Researcher: The starting design is a 115-residue nanobody against a PemK-like, MazF-like toxin of a type II toxin-antitoxin system from Halobacteria.

Target: MTRGQLPNRIRRGDVVWVEDPFGFDASDGTDDPDDHPYVIISTDAHPFHGTEYLAMLITTTERDEAIGVQDTDWEYGSLSKPSYISPWTVVTVKDSALFGYQGQLEPIVVDTAVEQLPPYVGL

Starting binder: QVQLVESGGGLVQAGGSLRLSCAASGFTGPPYVTAWYRQAPGKEREWVAAIFLVRGRTKYADSVKGRFTISRDNAKNTVYLQMNSLKPEDTAVYYCYVRRKGKYWGQGTQVTVSA

A model of the two together, with the target as the first chain:
Amino acid sequence: MTRGQLPNRIRRGDVVWVEDPFGFDASDGTDDPDDHPYVIISTDAHPFHGTEYLAMLITTTERDEAIGVQDTDWEYGSLSKPSYISPWTVVTVKDSALFGYQGQLEPIVVDTAVEQLPPYVGL
Amino acid sequence: QVQLVESGGGLVQAGGSLRLSCAASGFTGPPYVTAWYRQAPGKEREWVAAIFLVRGRTKYADSVKGRFTISRDNAKNTVYLQMNSLKPEDTAVYYCYVRRKGKYWGQGTQVTVSA
Repeated sequence: MTRGQLPNRIRRGDVVWVEDPFGFDASDGTDDPDDHPYVIISTDAHPFHGTEYLAMLITTTERDEAIGVQDTDWEYGSLSKPSYISPWTVVTVKDSALFGYQGQLEPIVVDTAVEQLPPYVGL
Repeated sequence: QVQLVESGGGLVQAGGSLRLSCAASGFTGPPYVTAWYRQAPGKEREWVAAIFLVRGRTKYADSVKGRFTISRDNAKNTVYLQMNSLKPEDTAVYYCYVRRKGKYWGQGTQVTVSA
């Protein structure tokens, strides 16, 4: 599926493409950050909403801990490969680093992924 | 093999109560979320309530807040929807929805609320 034009407002559940989200290549060479989409998990309650967002990585790697994304999980859009949200991969993305739009996931899918996070941070 | 067994639907007068059950089996582990959706004739299926595995957090659609309660019995792998103060507009087929890695739907159970 081709990347689309970014909407005027970024919302929770939007799946976006992000330019250089790690900046210093802290990951190994097998995970190119420019080739992975991210799902926005933050809301307008974020103190810097509009300029920064919290997001989770989407990959093609299946894991029991990951949340699979099926074609029927989209409000709008799709991904062409089997895709999985990785709840352990929370990052801040800058609005200025967004360069592509893939669509929006249904709230229940995003909620499911976010609900996996608290144990990972000791809650 | 995943199975969802819904029960508890029926006919009730406005102001009455019903309790729906969704028993889940066949998962490799407990579902990460169990939810109820409903669909009235000629309308799209809409989300009603959800309960999440990790901390038992619950969420409700605005139209049912304060009247419906979702709960889970881990020993029975069963999720309940207690529906109180029922209104004719609550009339619908209610569907159980579960998700772990994939998602699954139940067959639906009819709830009819007469004036």

How does it sit?

Modeller: The models give it no reliable placement. All structures and binding effects here are computed estimates, untested by experiment. Numbering is sequential along each chain, not by an antibody scheme. Each mutant is built on and compared with the incumbent, the best design so far.

Researcher: Is the interaction likely to be reinforced by K to Q at position 103, in CDR3?

Modeller: No, likely undermined. The swap removes a positive charge, but neither version has a dependable pose to explain the loss.

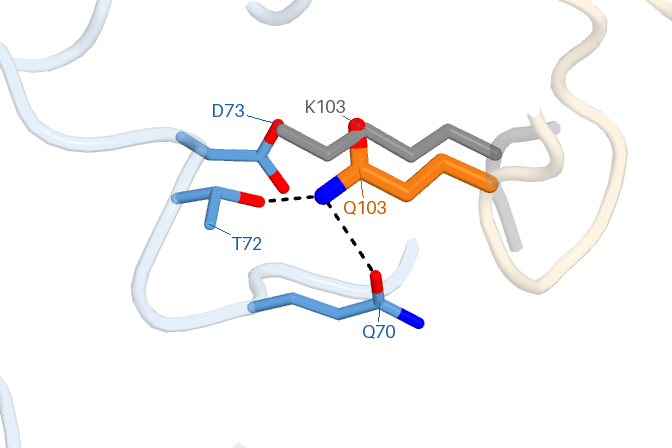
K to Q at position 103 near target Q70, T72 and D73, with the old side chain gray, the new orange and target residues blue. Each close-up shows one of several predicted models, with close polar atoms joined by dashes; some don't hold up in repeat predictions, and the text doesn't count them.

Researcher: Is binding lower or higher after F to N at position 52, in CDR2?

Modeller: Lower, by prediction. A small amide offers less surface than an aromatic ring, though with the placement unresolved, that explanation is a guess.

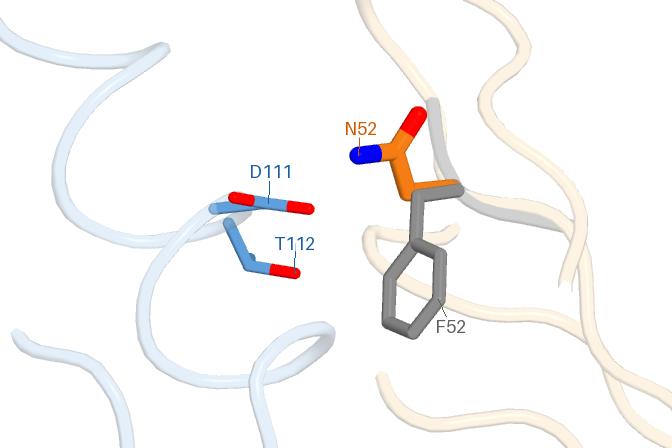
F to N at position 52 near target D111 and T112, with the old binder overlaid on the new pose.

Researcher: Would V to I at position 33, in CDR1, tighten or loosen the grip?

Modeller: Loosen it, the models suggest. The side chain grows slightly, but no trustworthy contacts show why that hurts.

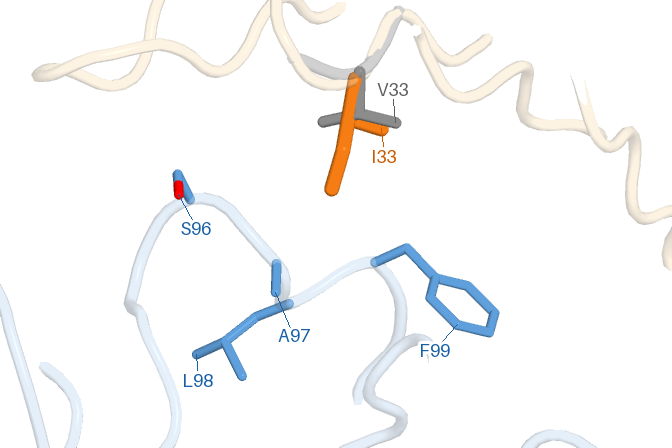
V to I at position 33 near target S96 to F99, with the old binder overlaid on the new pose.

Researcher: Is the interaction reinforced by K to H at position 103?

Modeller: No, likely undermined, with the pose still uncertain. Histidine, like glutamine, is mostly neutral, so lysine's charge may matter.

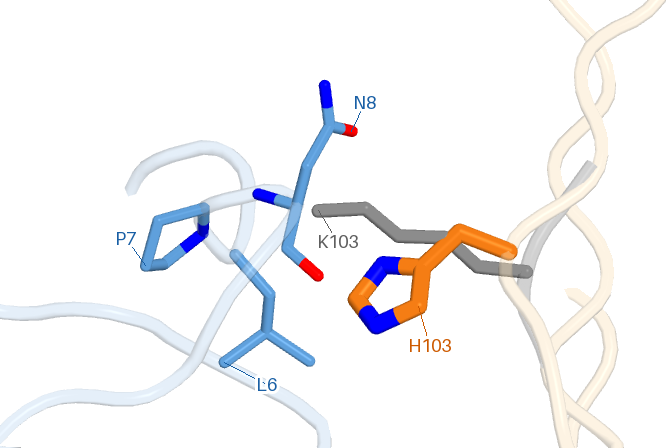
K to H at position 103 near target L6, P7 and N8, with the old binder overlaid on the new pose.

Researcher: Is binding lower or higher after R to K at position 57, in CDR2?

Modeller: Neither; predicted binding is essentially the same. The charge is kept, and the lysine now rests against target E115, but the starting design remains the incumbent.

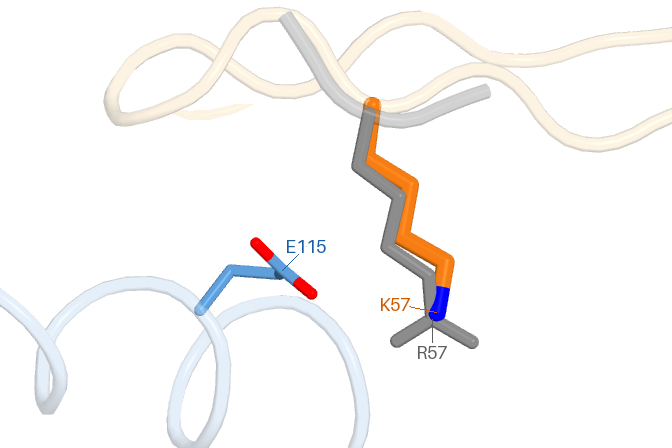
R to K at position 57 beside target E115.

Researcher: Would Y to F at position 32 in CDR1, with F to I at 52 and K to N at 59 in CDR2, tighten or loosen the grip?

Modeller: Loosen it, by prediction. A hydroxyl, a ring and a charge go together, and no clear pose emerges to apportion blame.

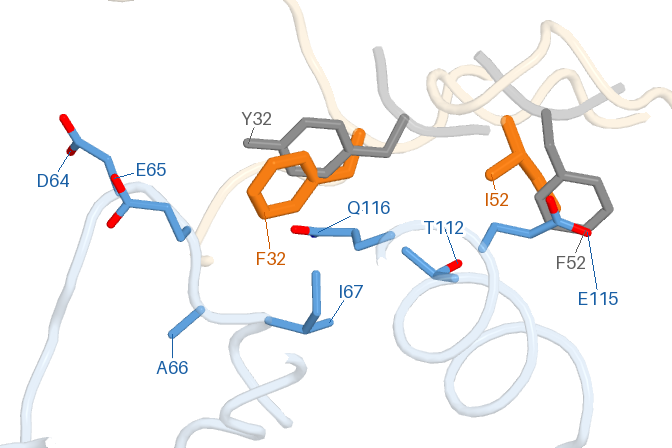
Y to F at position 32 and F to I at 52, near target D64 to I67, T112, E115 and Q116.

Researcher: Is the interaction reinforced by Y to V at position 32, F to L at 52 and, in CDR3, R to K at 100?

Modeller: No, likely undermined. Losing both rings may cost packing surface, but the binder remains unplaced, so contacts cannot confirm that.

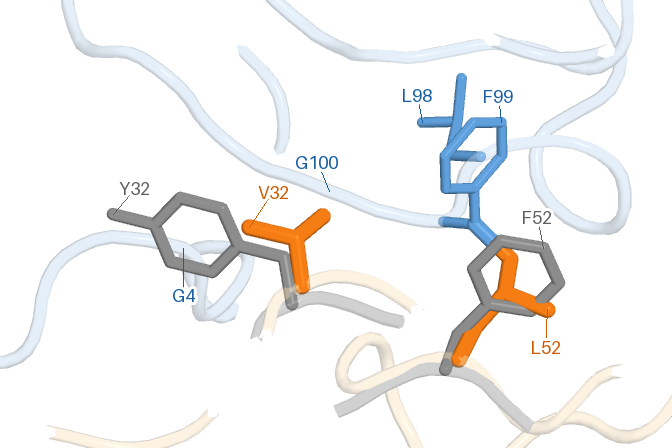
Y to V at position 32 and F to L at 52, near target G4 and L98 to G100, with the old binder overlaid on the new pose.

Researcher: Is binding lower or higher after Y to F at position 32 alone?

Modeller: Higher, by prediction, and this becomes the incumbent. The binder now settles, with F32 against target E65, I67, T112 and Q116. Dropping the hydroxyl plausibly lets the ring nestle there without burying a polar group. The earlier loss involving this swap therefore points to its companions at 52 and 59.

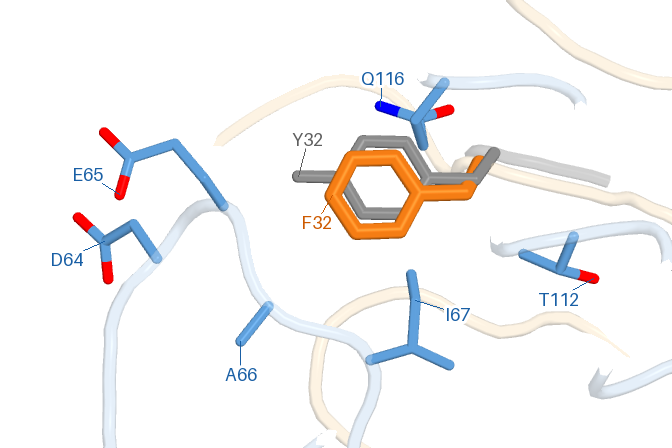
Y to F at position 32 near target D64 to I67, T112 and Q116.

Researcher: Would F to Y at position 52 tighten or loosen the grip?

Modeller: Tighten it, the models suggest, so Y52 is carried forward. The ring still lies against target D111, T112 and E115, and gains a hydrogen bond to D111. Here a hydroxyl has a partner, which probably explains the improvement.

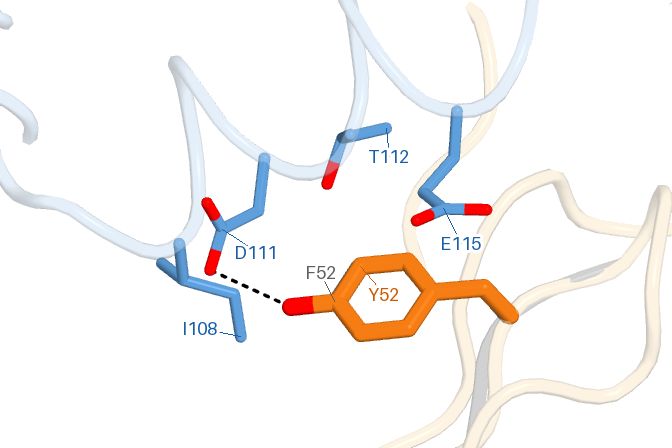
F to Y at position 52 near target I108, D111, T112 and E115.

Researcher: Is the interaction reinforced by G to R at position 29, in CDR1?

Modeller: No, likely left as is, and the incumbent stays. Glycine has no lasting contact, whereas arginine forms a salt bridge with target D64. But binder K101 loses its own bridge to D64, so the swap seems merely to exchange partners.

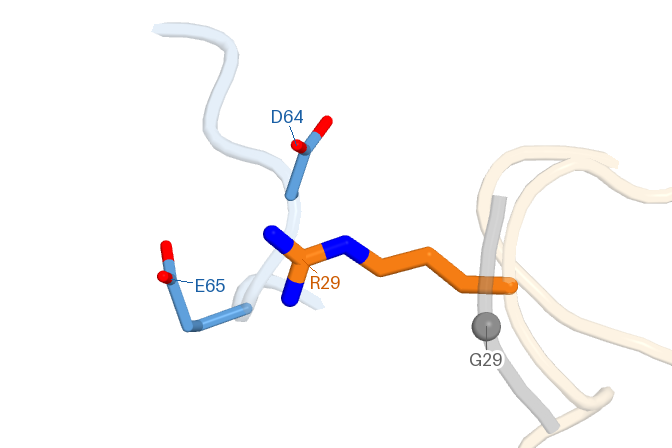
G to R at position 29 near target D64 and E65.

Researcher: Is binding lower or higher after Y to R at position 52, with R to E at 99 and G to R at 102 in CDR3?

Modeller: Far lower, by prediction, and the pose dissolves. Y52's ring and bond to target D111 go. So do R99's salt bridge to target D73, hydrogen bond to the G68 backbone and contact with T112; glutamate could instead repel D73. Binder G102 only grazes target Q70. No single swap can be blamed.

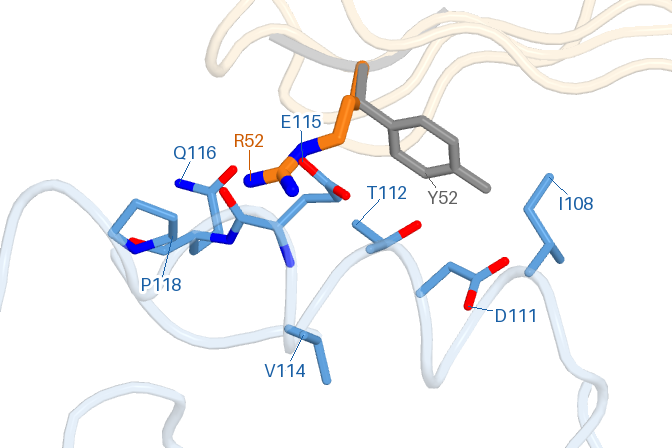
Y to R at position 52 near target I108, D111, T112 and E115, with the mutant overlaid on the earlier pose.

Researcher: Would V to I at position 54 and R to T at 57, both in CDR2, tighten or loosen the grip?

Modeller: Tighten it, by prediction, making a new incumbent. I54 keeps valine's contacts with target Q116 and P119 but leaves E115. T57 still touches E115, with a hydrogen bond replacing arginine's salt bridge. Binder F32 slips off target E65. A larger hydrophobe and a shorter polar group may fit this helix better, though their effects are inseparable.

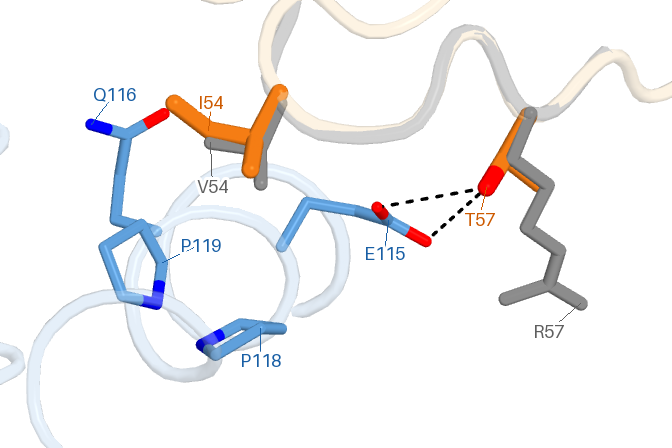
V to I at position 54 and R to T at 57, near target E115, Q116, P118 and P119.

Researcher: Is the interaction reinforced by R to I at position 99?

Modeller: No, likely left as is, so it is not kept. Isoleucine still touches target T112 but gives up the bonds to D73 and G68. Binder K103 takes over the G68 backbone while releasing target T72, and F32 regains E65. These shifts may offset the loss.

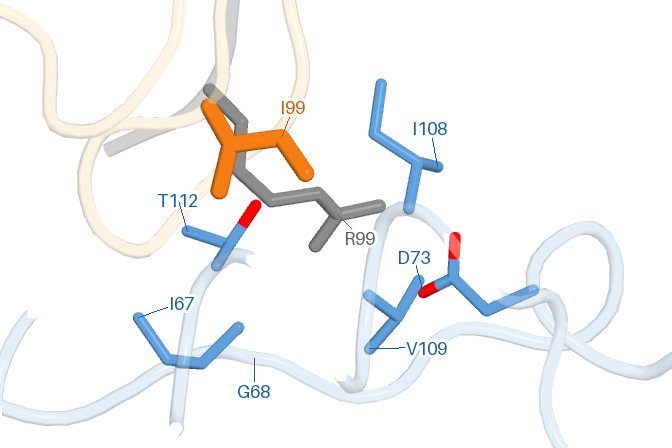
R to I at position 99 near target I67, G68, D73, I108 and T112.

Researcher: Is binding lower or higher after Y to K at position 52 and, in CDR3, Y to W at 97?

Modeller: Far lower, by prediction, with no stable placement. Lysine cannot reproduce the flat ring against target D111, T112 and E115, and tryptophan may be too bulky where Y97 meets target I108. Either could be responsible.

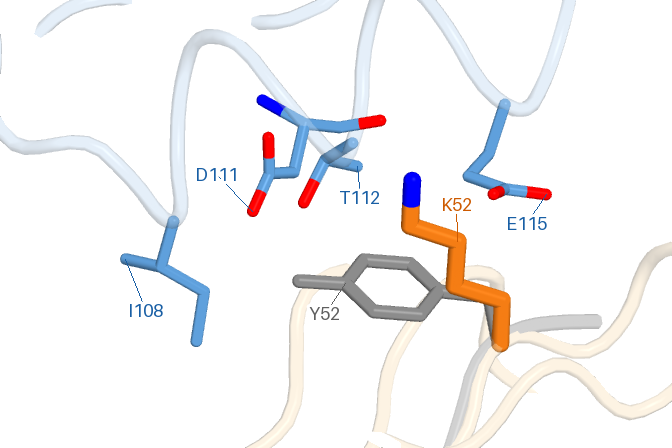
Y to K at position 52 near target I108, D111, T112 and E115, with the mutant overlaid on the earlier pose.

Researcher: Would F to G at position 32, V to D at 33 and K to G at 103 tighten or loosen the grip?

Modeller: Loosen it greatly, the models suggest, and the pose is lost. F32's packing on target I67, T112 and Q116 disappears, as do K103's contacts with target Q70, T72 and D73, including the D73 salt bridge. Aspartate also puts negative charge where V33 touches T112, on an acidic helix. All are plausible contributors.

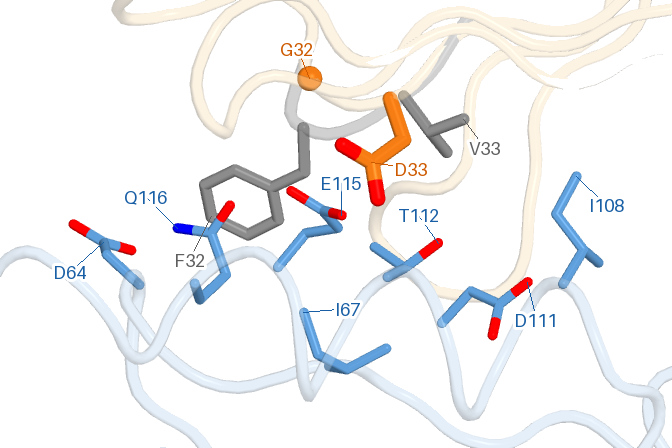
F to G at position 32 and V to D at 33, near target I67, D111, T112 and Q116, with the mutant overlaid on the earlier pose.

Researcher: Is the interaction reinforced by V to A at position 33, with R to I at 99 and K to L at 101 in CDR3?

Modeller: Yes, likely reinforced, and all are kept. A33 still touches target T112, and I99 trades arginine's polar bonds for packing on I108 alongside T112. L101 loses lysine's salt bridges to target E62 and D64, but keeps the E62 and Y84 contacts and the backbone pairing with G68, and adds A66. Binder T28 and R100 now engage D64, F32 regains E65, and K103 releases T72. Since I99 alone is neutral, the gain probably needs A33, L101 or the combination, perhaps through closer nonpolar packing.

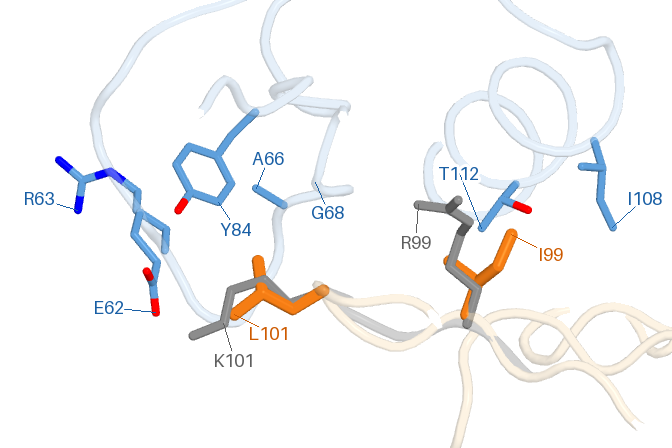
K to L at position 101 and R to I at 99, near target E62, A66, G68, Y84, I108 and T112.

Researcher: Which design is best overall?

Modeller: That mutant, with a confident modelled interface and predicted binding far better than the start. It carries F32, A33, Y52, I54, T57, I99 and L101.

Final binder: QVQLVESGGGLVQAGGSLRLSCAASGFTGPPFATAWYRQAPGKEREWVAAIYLIRGTTKYADSVKGRFTISRDNAKNTVYLQMNSLKPEDTAVYYCYVIRLGKYWGQGTQVTVSA

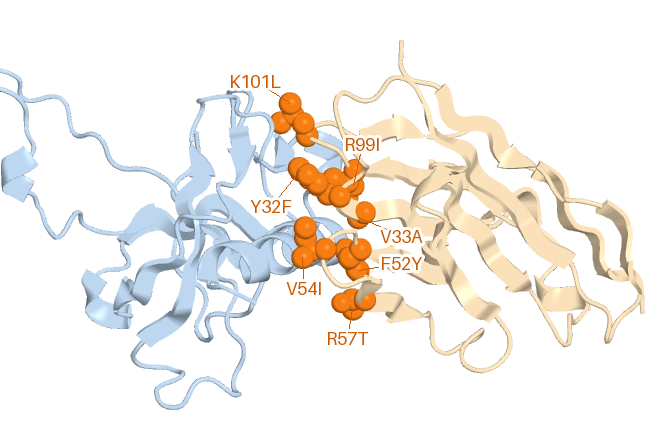
The final complex, with the target pale blue, the binder pale orange and side chains that differ from the start as orange spheres.

Researcher: What does this target want from a binder?

Modeller: The predictions favor a nonpolar centre with a polar rim. In the centre, binder F32 covers target I67 and T112, with small A33 beside it and Y97 and I99 on target I108. Binder Y52 supplies both a ring and a hydrogen bond to target D111. Hydrophobic I54 meets target P119, and L101 lies against target A66 and Y84.

Around the rim, the target's acids take basic or hydrogen-bonding partners: D64 pairs with binder T28 and R100, D73 with K103, D111 with K59, and E115 with R55 and T57.

The predictions argue against restoring the hydroxyl at 32 or enlarging 33. Every mutant lacking a ring at 32 or 52, or lysine at 103, fares worse, though many carry other swaps too. Nor do they favor adding positive charge indiscriminately: a new salt bridge can simply displace another.